# Tuning a minibinder against a CesT family chaperone

The target is a Tir chaperone (CesT) family protein from Burkholderiaceae: MNHARYTRFVRDLCASAALDDPAPLLESGRFVIEGHAVTLDYDERRDPAHVRVLTDLGELAAAEREEVCRTALEANFHTATPWDGMVCLDPASARLNYLLFFPLDGSRSGGELIGKIWQLVDGREDE

The starting design is a 64-residue minibinder: MSSDRILIIILAPVLRRKFGFTPEDVRRFREKAANDPELRRRGVELLRTAGRERGRYDPDDFLD

The predicted pose of the binder on its target:
């Protein structure tokens, strides 16, 4: 049941992102928006009701790492909901990511997720 | 990806959701902050006010 919801979500996401074939995304959980890698991390055993959505922001120069990470923590203080998201550091790659949780309960669409990521990385909203 | 662009991506959602910036105000912030280190620094300082509501922060004044 929950895997079916995830599959439906991925197909909806592909349609919204103009991705022709959902099969690669279903297999990899990865796609790109405006040069930013996006990872869909779904694990039914961890949380069948949410997808962890990670948008890669990039690597920090060593000289700027402490200051930018401090700013990211300060920004996270103002996060109110899982959908608002937060900045995190991927411990495996040392790259900053923007993490949000996509609910599989039908309250939000794949298109809303695409729009949120576009707004995040590009700042453009549909006019 | 430069650290400056990453910083702008970190700041923009907070300006929008916490400090009452409209989508257009945020777009203007992104455009101006790309080449304005002082504006980026002002954005960071705004986070540190602990979200005080100073009469609905004036984006035009902030963006000058």
């Amino acid at each position: 049941m929950n895997h079916a919801r995830y599959t439906r979500f991925v197909r909806d996401l592909c349609a919204s992102a103009a991705l022709d074939d959902p099969a690669p995304l279903l297999e990899s959980g990865r796609f790109v928006i405006e040069g930013h890698a996006v990872t869909l991390d779904y694990d039914e055993r961890r949380d069948p009701a949410h997808v962890r959505v990670l948008t890669d922001l990039g690597e920090l120069a060593a000289a700027e790492r402490e200051e930018v990470c401090r700013t990211a923590l300060e920004a996270n203080f103002h996060t109110a909901t899982p959908w608002d998201g937060m900045v995190c550091l991927d411990p495996a790659s040392a790259r900053l990511n923007y993490l949000l949780f996509f609910p599989l309960d039908g309250s939000r669409s794949g298109g809303e997720l695409i729009g949120k990521i576009w707004q995040l990385v590009d700042g453009r909203e549909d006019e | 990806m430069s650290s400056d662009r990453i910083l702008i991506i970190i700041l923009a959602p907070v300006l929008r959701r916490k400090f009452g910036f409209t989508p257009e105000d945020v777009r203007r912030f992104r455009e101006k902050a790309a080449n304005d280190p002082e504006l980026r620094r002002r954005g960071v300082e705004l986070l540190r006010t602990a979200g005080r509501e100073r009469g609905r922060y004036d984006p035009d004044d902030f963006l000058d």

The site combines a nonpolar surface, including target L57, L60, A72, A75 and L120, with acidic residues such as target E64, E74 and D84. Binder helix 1 lays I6, I9, I10 and V14 across this surface. Binder helix 2 reaches the target backbone through R30, while helix 3 sets L47 and R48 beside target E74.

All structures and binding outcomes here are computed, not measured. Every mutation is in the binder, and each trial is compared with the baseline, the best design so far.

## Trial 1: S3H and P23Q

Problem: Would the S3H/P23Q variant be predicted to lose grip on the target?

Solution: Yes, its predicted grip loosens. Binder S3, in helix 1, hydrogen-bonds to target E64. Histidine rests against target E64 and V68 but lacks that bond, which may explain the decline. Binder position 23, in helix 2, touches target E125 before and after, though its mutation could also contribute.

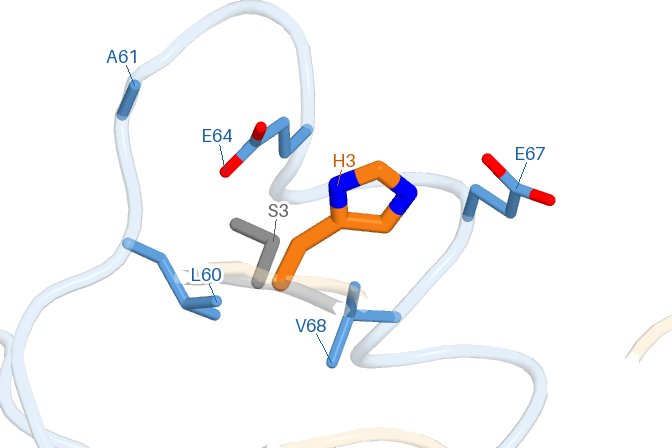
S3H near target E64 and V68, with the old side chain gray, the new one orange and target residues blue. Throughout, dashed lines are the polar contacts of just the one model drawn; only those that persist from model to model count as bonds in the text.

## Trial 2: V44L and R48N

Problem: Should I expect V44L with R48N to boost binding?

Solution: No, expect a steep decline. In binder helix 3, L44 meets target T71 just as valine does. The short, neutral N48, however, only grazes target E74, where arginine forms a salt bridge. Losing that charge pair is the likelier cause.

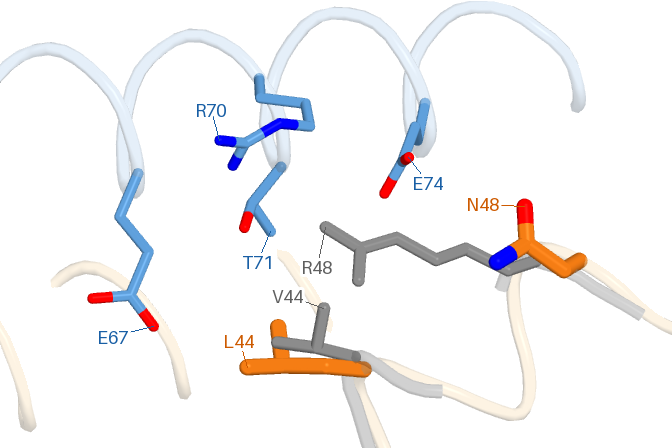
R48N and V44L beside target T71 and E74.

## Trial 3: L47F and R48M

Problem: Is predicted binding diminished in the L47F/R48M variant?

Solution: Yes, predicted binding is greatly diminished, and the binder cannot be placed reliably. In the baseline, binder L47 lies against target E74 and A75 and makes a backbone hydrogen bond to target H78. Phenylalanine may be too bulky here, and methionine cannot replace arginine's salt bridge.

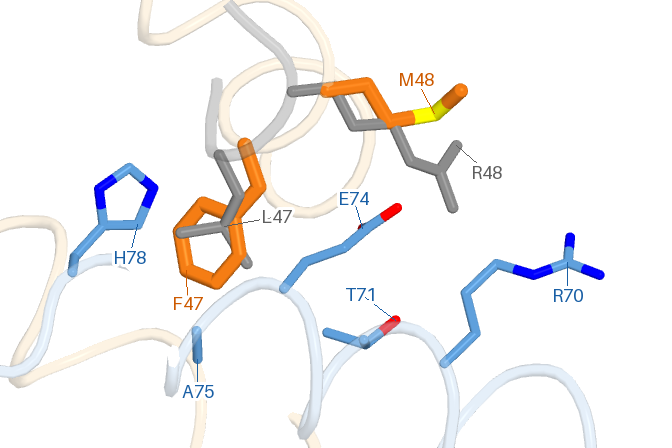
L47F and R48M near target E74, A75 and H78.

## Trial 4: I9V and L47H

Problem: Would you expect I9V with L47H to destabilise the complex?

Solution: Yes, severe destabilisation is predicted, with no dependable binding arrangement. Valine shortens binder I9, which sits against target L57 and L120, while histidine puts a polar ring in place of the leucine beside target A75. Either could spoil nonpolar packing.

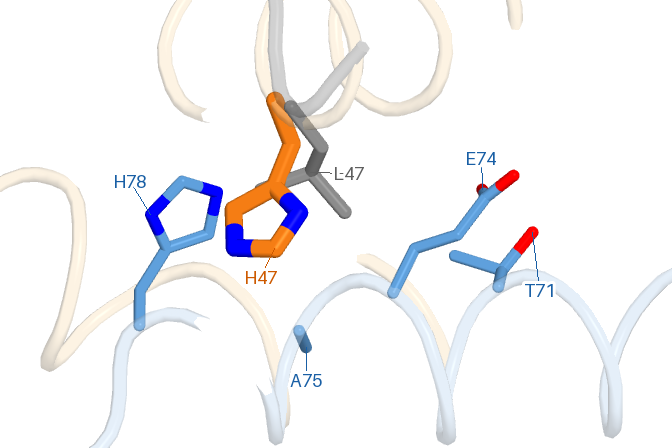
L47H laid onto the baseline's pose, near target E74, A75 and H78.

## Trial 5: R5L and L47G

Problem: Do R5L and L47G strengthen or weaken the modelled complex?

Solution: They weaken the modelled complex sharply, leaving its geometry uncertain. Binder R5, in helix 1, hydrogen-bonds to target H36 and the backbone of target V121, which a leucine side chain cannot do. Glycine removes the side chain at binder position 47 and may also loosen helix 3.

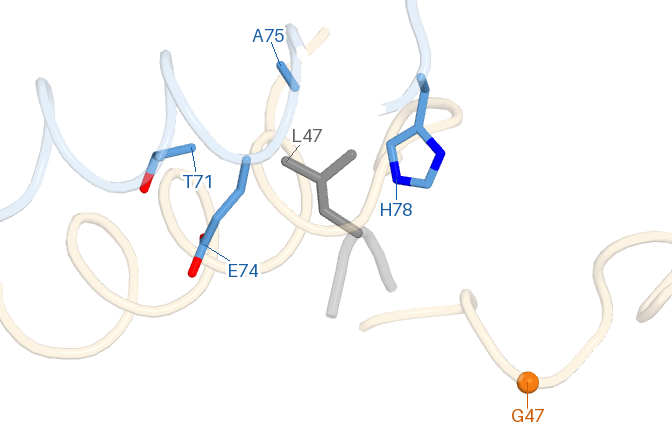
L47G overlaid on the baseline's pose, beside target E74 and A75.

## Trial 6: L47V and Y57I

Problem: Would the L47V/Y57I variant be expected to lose grip?

Solution: No, its predicted grip tightens. Binder V47 keeps leucine's contacts with target E74 and A75 and the backbone bond to target H78. Binder position 57, in a loop, has no consistent target contact as either residue. The contacts do not explain the gain, and neither mutation can be credited alone. Both enter the baseline.

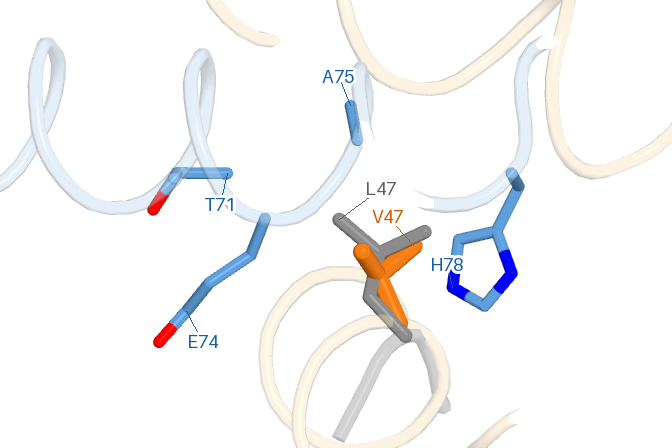
L47V beside target E74, A75 and H78.

## Trial 7: I6L and V14Y

Problem: Should I expect a binding boost from I6L with V14Y?

Solution: No, expect a large decline. Binder L6 stays on target L57 and L60 but trades target G58 for L96, while binder Y14 still meets target A75 and H78. In binder helix 3, V44 and R48 lose packing and V47 loses its backbone bond, suggesting that the large tyrosine may nudge that helix aside.

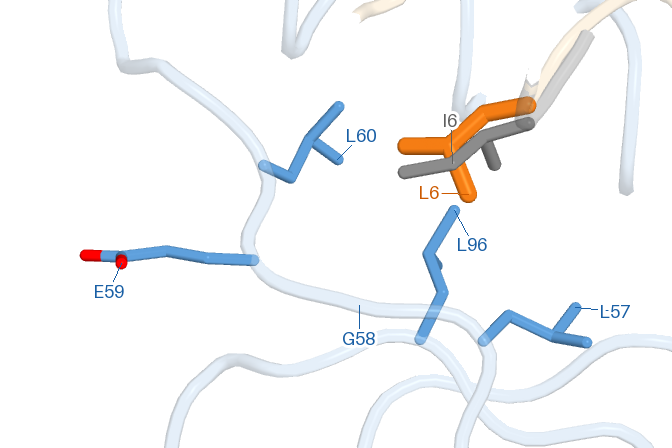
I6L among target L57, G58, L60 and L96.

## Trial 8: S3R and V47H

Problem: Is computed binding diminished in the S3R/V47H variant?

Solution: Yes, computed binding falls drastically, and no trustworthy placement emerges. Arginine replaces the small serine bonded to target E64, and histidine replaces the valine against target A75. As in trial 4, a polar ring may fit binder position 47 poorly, but again it is not tested alone.

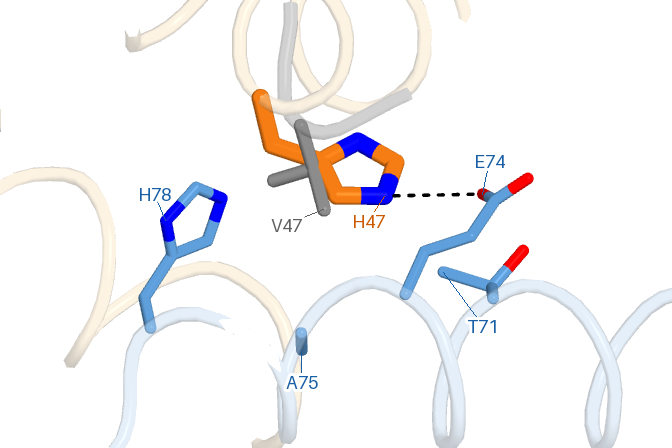
V47H near target E74, A75 and H78.

## Trial 9: K18Y and R48K

Problem: Would you expect K18Y with R48K to destabilise the complex?

Solution: No, predicted stability stays about the same, and the baseline is unchanged. Binder Y18, in helix 1, leans on target H78 as lysine does. Binder K48 loses arginine's packing on target E74 but keeps the salt bridge and no longer sits close to the positive target R70. These shifts, with others elsewhere, may balance out.

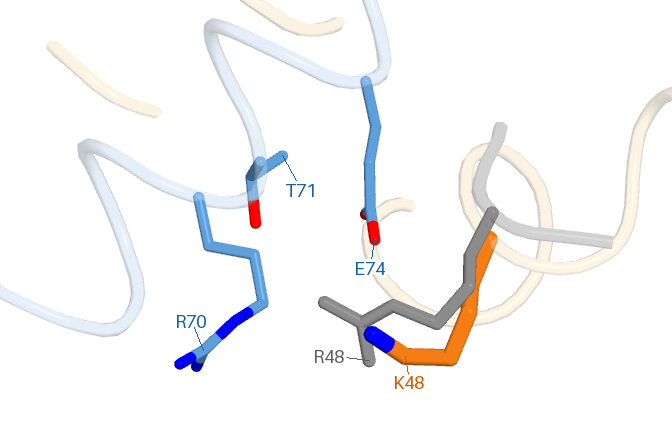
R48K beside target R70 and E74.

## Trial 10: R17K and K18R

Problem: Do R17K and K18R strengthen or weaken the predicted complex?

Solution: They are predicted to strengthen it. In binder helix 1, K17 retains the salt bridge to target D84 and adds contact with target T79, despite nearing the positive target K116. Binder R18 stays on target H78. Elsewhere, binder S3 gains a hydrogen bond to the backbone of target A61 and binder V14 reaches target T79, though some nonpolar contacts go. The swap may seat helix 1 better while preserving its charge. Both mutations join the baseline.

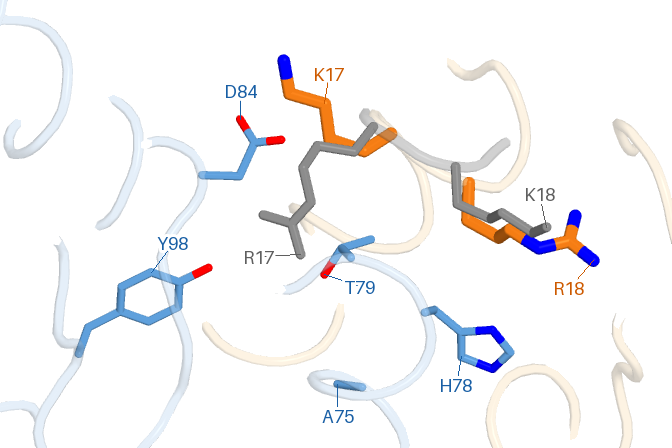
R17K and K18R near target H78, T79 and D84.

## Trial 11: R27V and R48K

Problem: Would the R27V/R48K variant lose predicted grip?

Solution: Yes, its predicted grip loosens. Binder position 27, in helix 2, goes from no lasting contact to brushing target G123. In this baseline, binder R48 forms salt bridges with target E67 and E74, and lysine keeps neither, merely resting on the latter. That may explain the contrast with trial 9, where lysine keeps its bridge, although the partner mutation differs too.

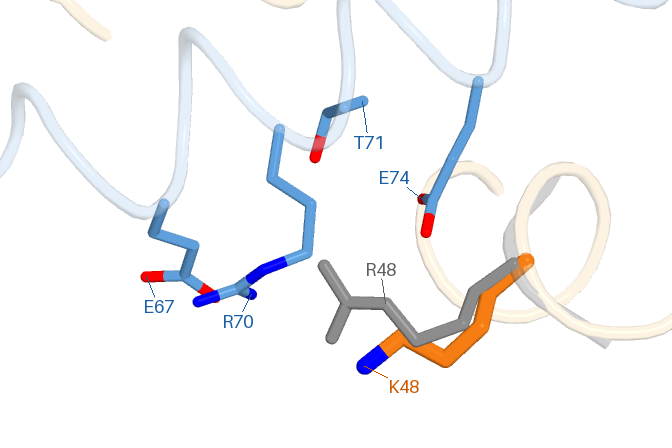
R48K near target E67, R70 and E74.

## Trial 12: R30S and A50Y

Problem: Should I expect R30S with A50Y to boost binding?

Solution: No, expect a decline. Binder R30 hydrogen-bonds to the backbone of target Q119 and L120 and lies against target G123. Serine loses these contacts, probably for lack of reach. Tyrosine at binder loop position 50 only skims target H78, as alanine does, offering no evident compensation.

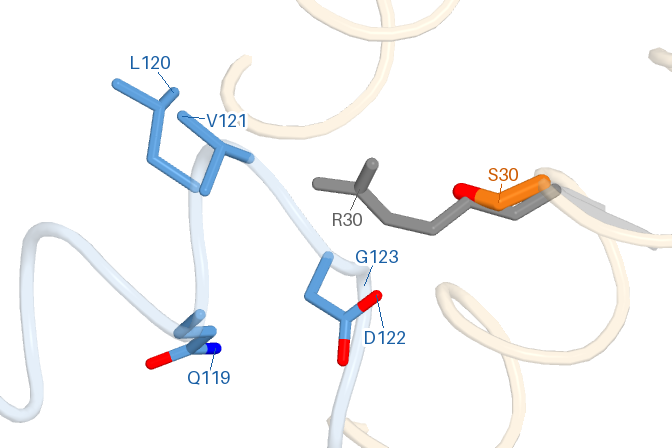
R30S beside target Q119, L120 and G123.

## Trial 13: I9L and R48Q

Problem: Is modelled binding diminished in the I9L/R48Q variant?

Solution: Yes, modelled binding is much diminished. Binder I9 fits against target L57 and L120, whereas leucine makes only glancing contacts there, so shape may matter as well as hydrophobicity. Neutral glutamine at binder position 48 also gives up the salt bridges to target E67 and E74.

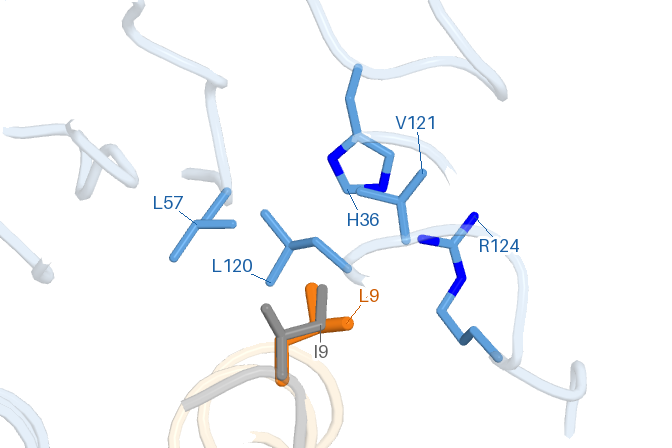
I9L among target H36, L57, L120 and V121.

## Trial 14: R18K and R48V

Problem: Would you expect R18K with R48V to destabilise the complex?

Solution: Yes, the complex is predicted to be less stable. Binder K18 scarcely reaches target H78, where arginine packs, and binder V14 loses target T79. Binder V48 is short and uncharged, so the salt bridges to target E67 and E74 disappear. Both mutations may contribute.

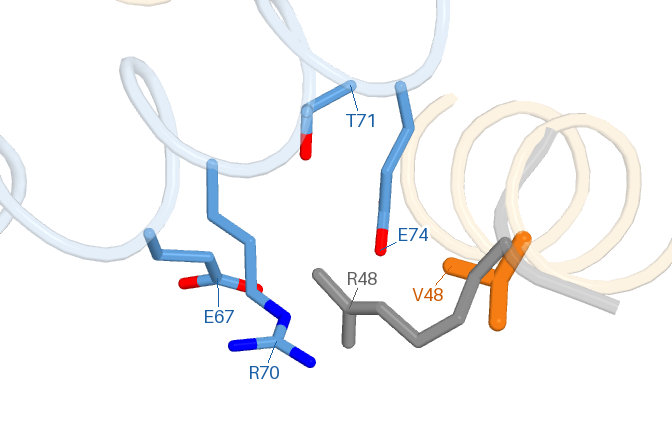
R48V near target E67, R70 and E74.

## Trial 15: I10N and R30L

Problem: Do I10N and R30L strengthen or weaken the computed complex?

Solution: They greatly weaken the computed complex, and the binder's position becomes uncertain. Binder I10 nestles against target T71 and A72, where burying a polar asparagine would probably be costly. Leucine cannot supply the side-chain hydrogen bonds of binder R30.

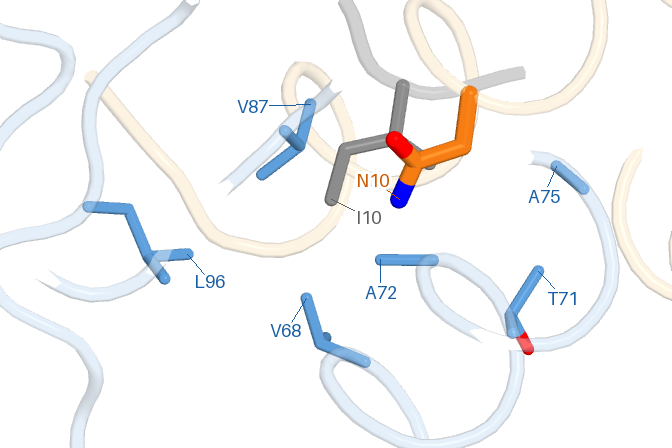
I10N among target T71, A72 and V87.

## Trial 16: I9P and R18K

Problem: Would the I9P/R18K variant be predicted to lose grip?

Solution: Yes, its predicted grip loosens greatly. Binder P9 keeps contact with target L57 but loses target L120, while binder K18 still meets target H78. Binder M1 and S3 also shed contacts, consistent with proline distorting the start of helix 1.

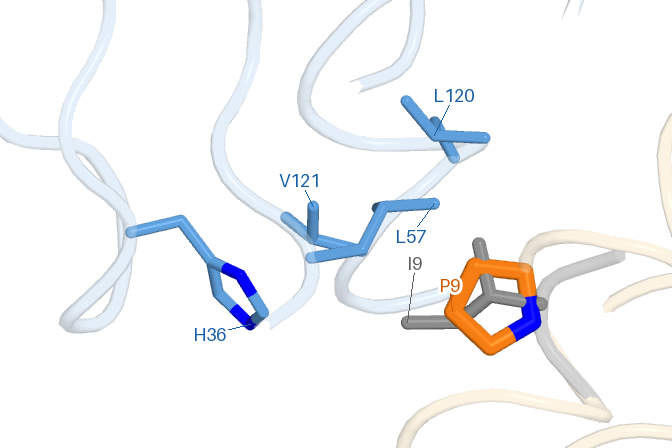
I9P beside target L57 and L120.

## The best design

The trial 10 design is best overall, with predicted binding far better than the start. It carries R17K, K18R, L47V and Y57I: MSSDRILIIILAPVLRKRFGFTPEDVRRFREKAANDPELRRRGVELVRTAGRERGRIDPDDFLD

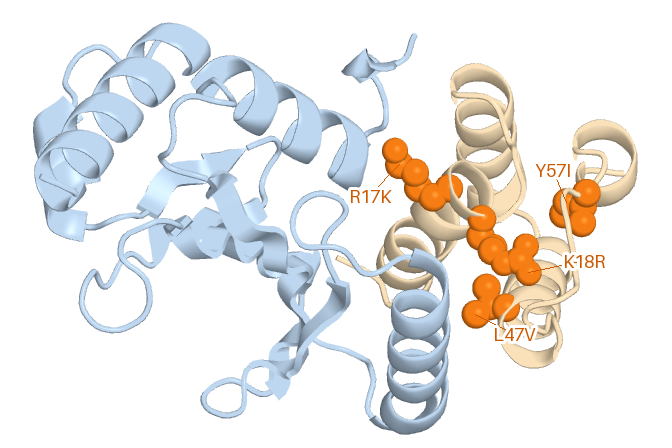
The final complex, with the target pale blue, the binder pale orange and side chains that differ from the start as orange spheres.

## What this target wants

Because mutations come in pairs, preferences at single positions are inferences. The predictions favor branched nonpolar side chains at binder positions 6, 9, 10 and 14, covering target L57, L60, L120, A72 and A75. They also favor a compact aliphatic residue, such as valine, at binder position 47.

Around this core, they favor polar side chains of suitable reach: binder S3 for target E64 and A61, binder R5 for target H36 and V121, and binder R30 for the backbone of target Q119 and L120. Binder K17 pairs with target D84, binder R18 rests on target H78, and binder R48 bridges target E67 and E74, a position where lysine is less dependable.

On the binder, the predictions argue against a neutral residue at 48, a ring or glycine at 47, and losing arginine at 30. They also disfavor reshaping I9 or adding bulk or polarity to the nonpolar face of helix 1.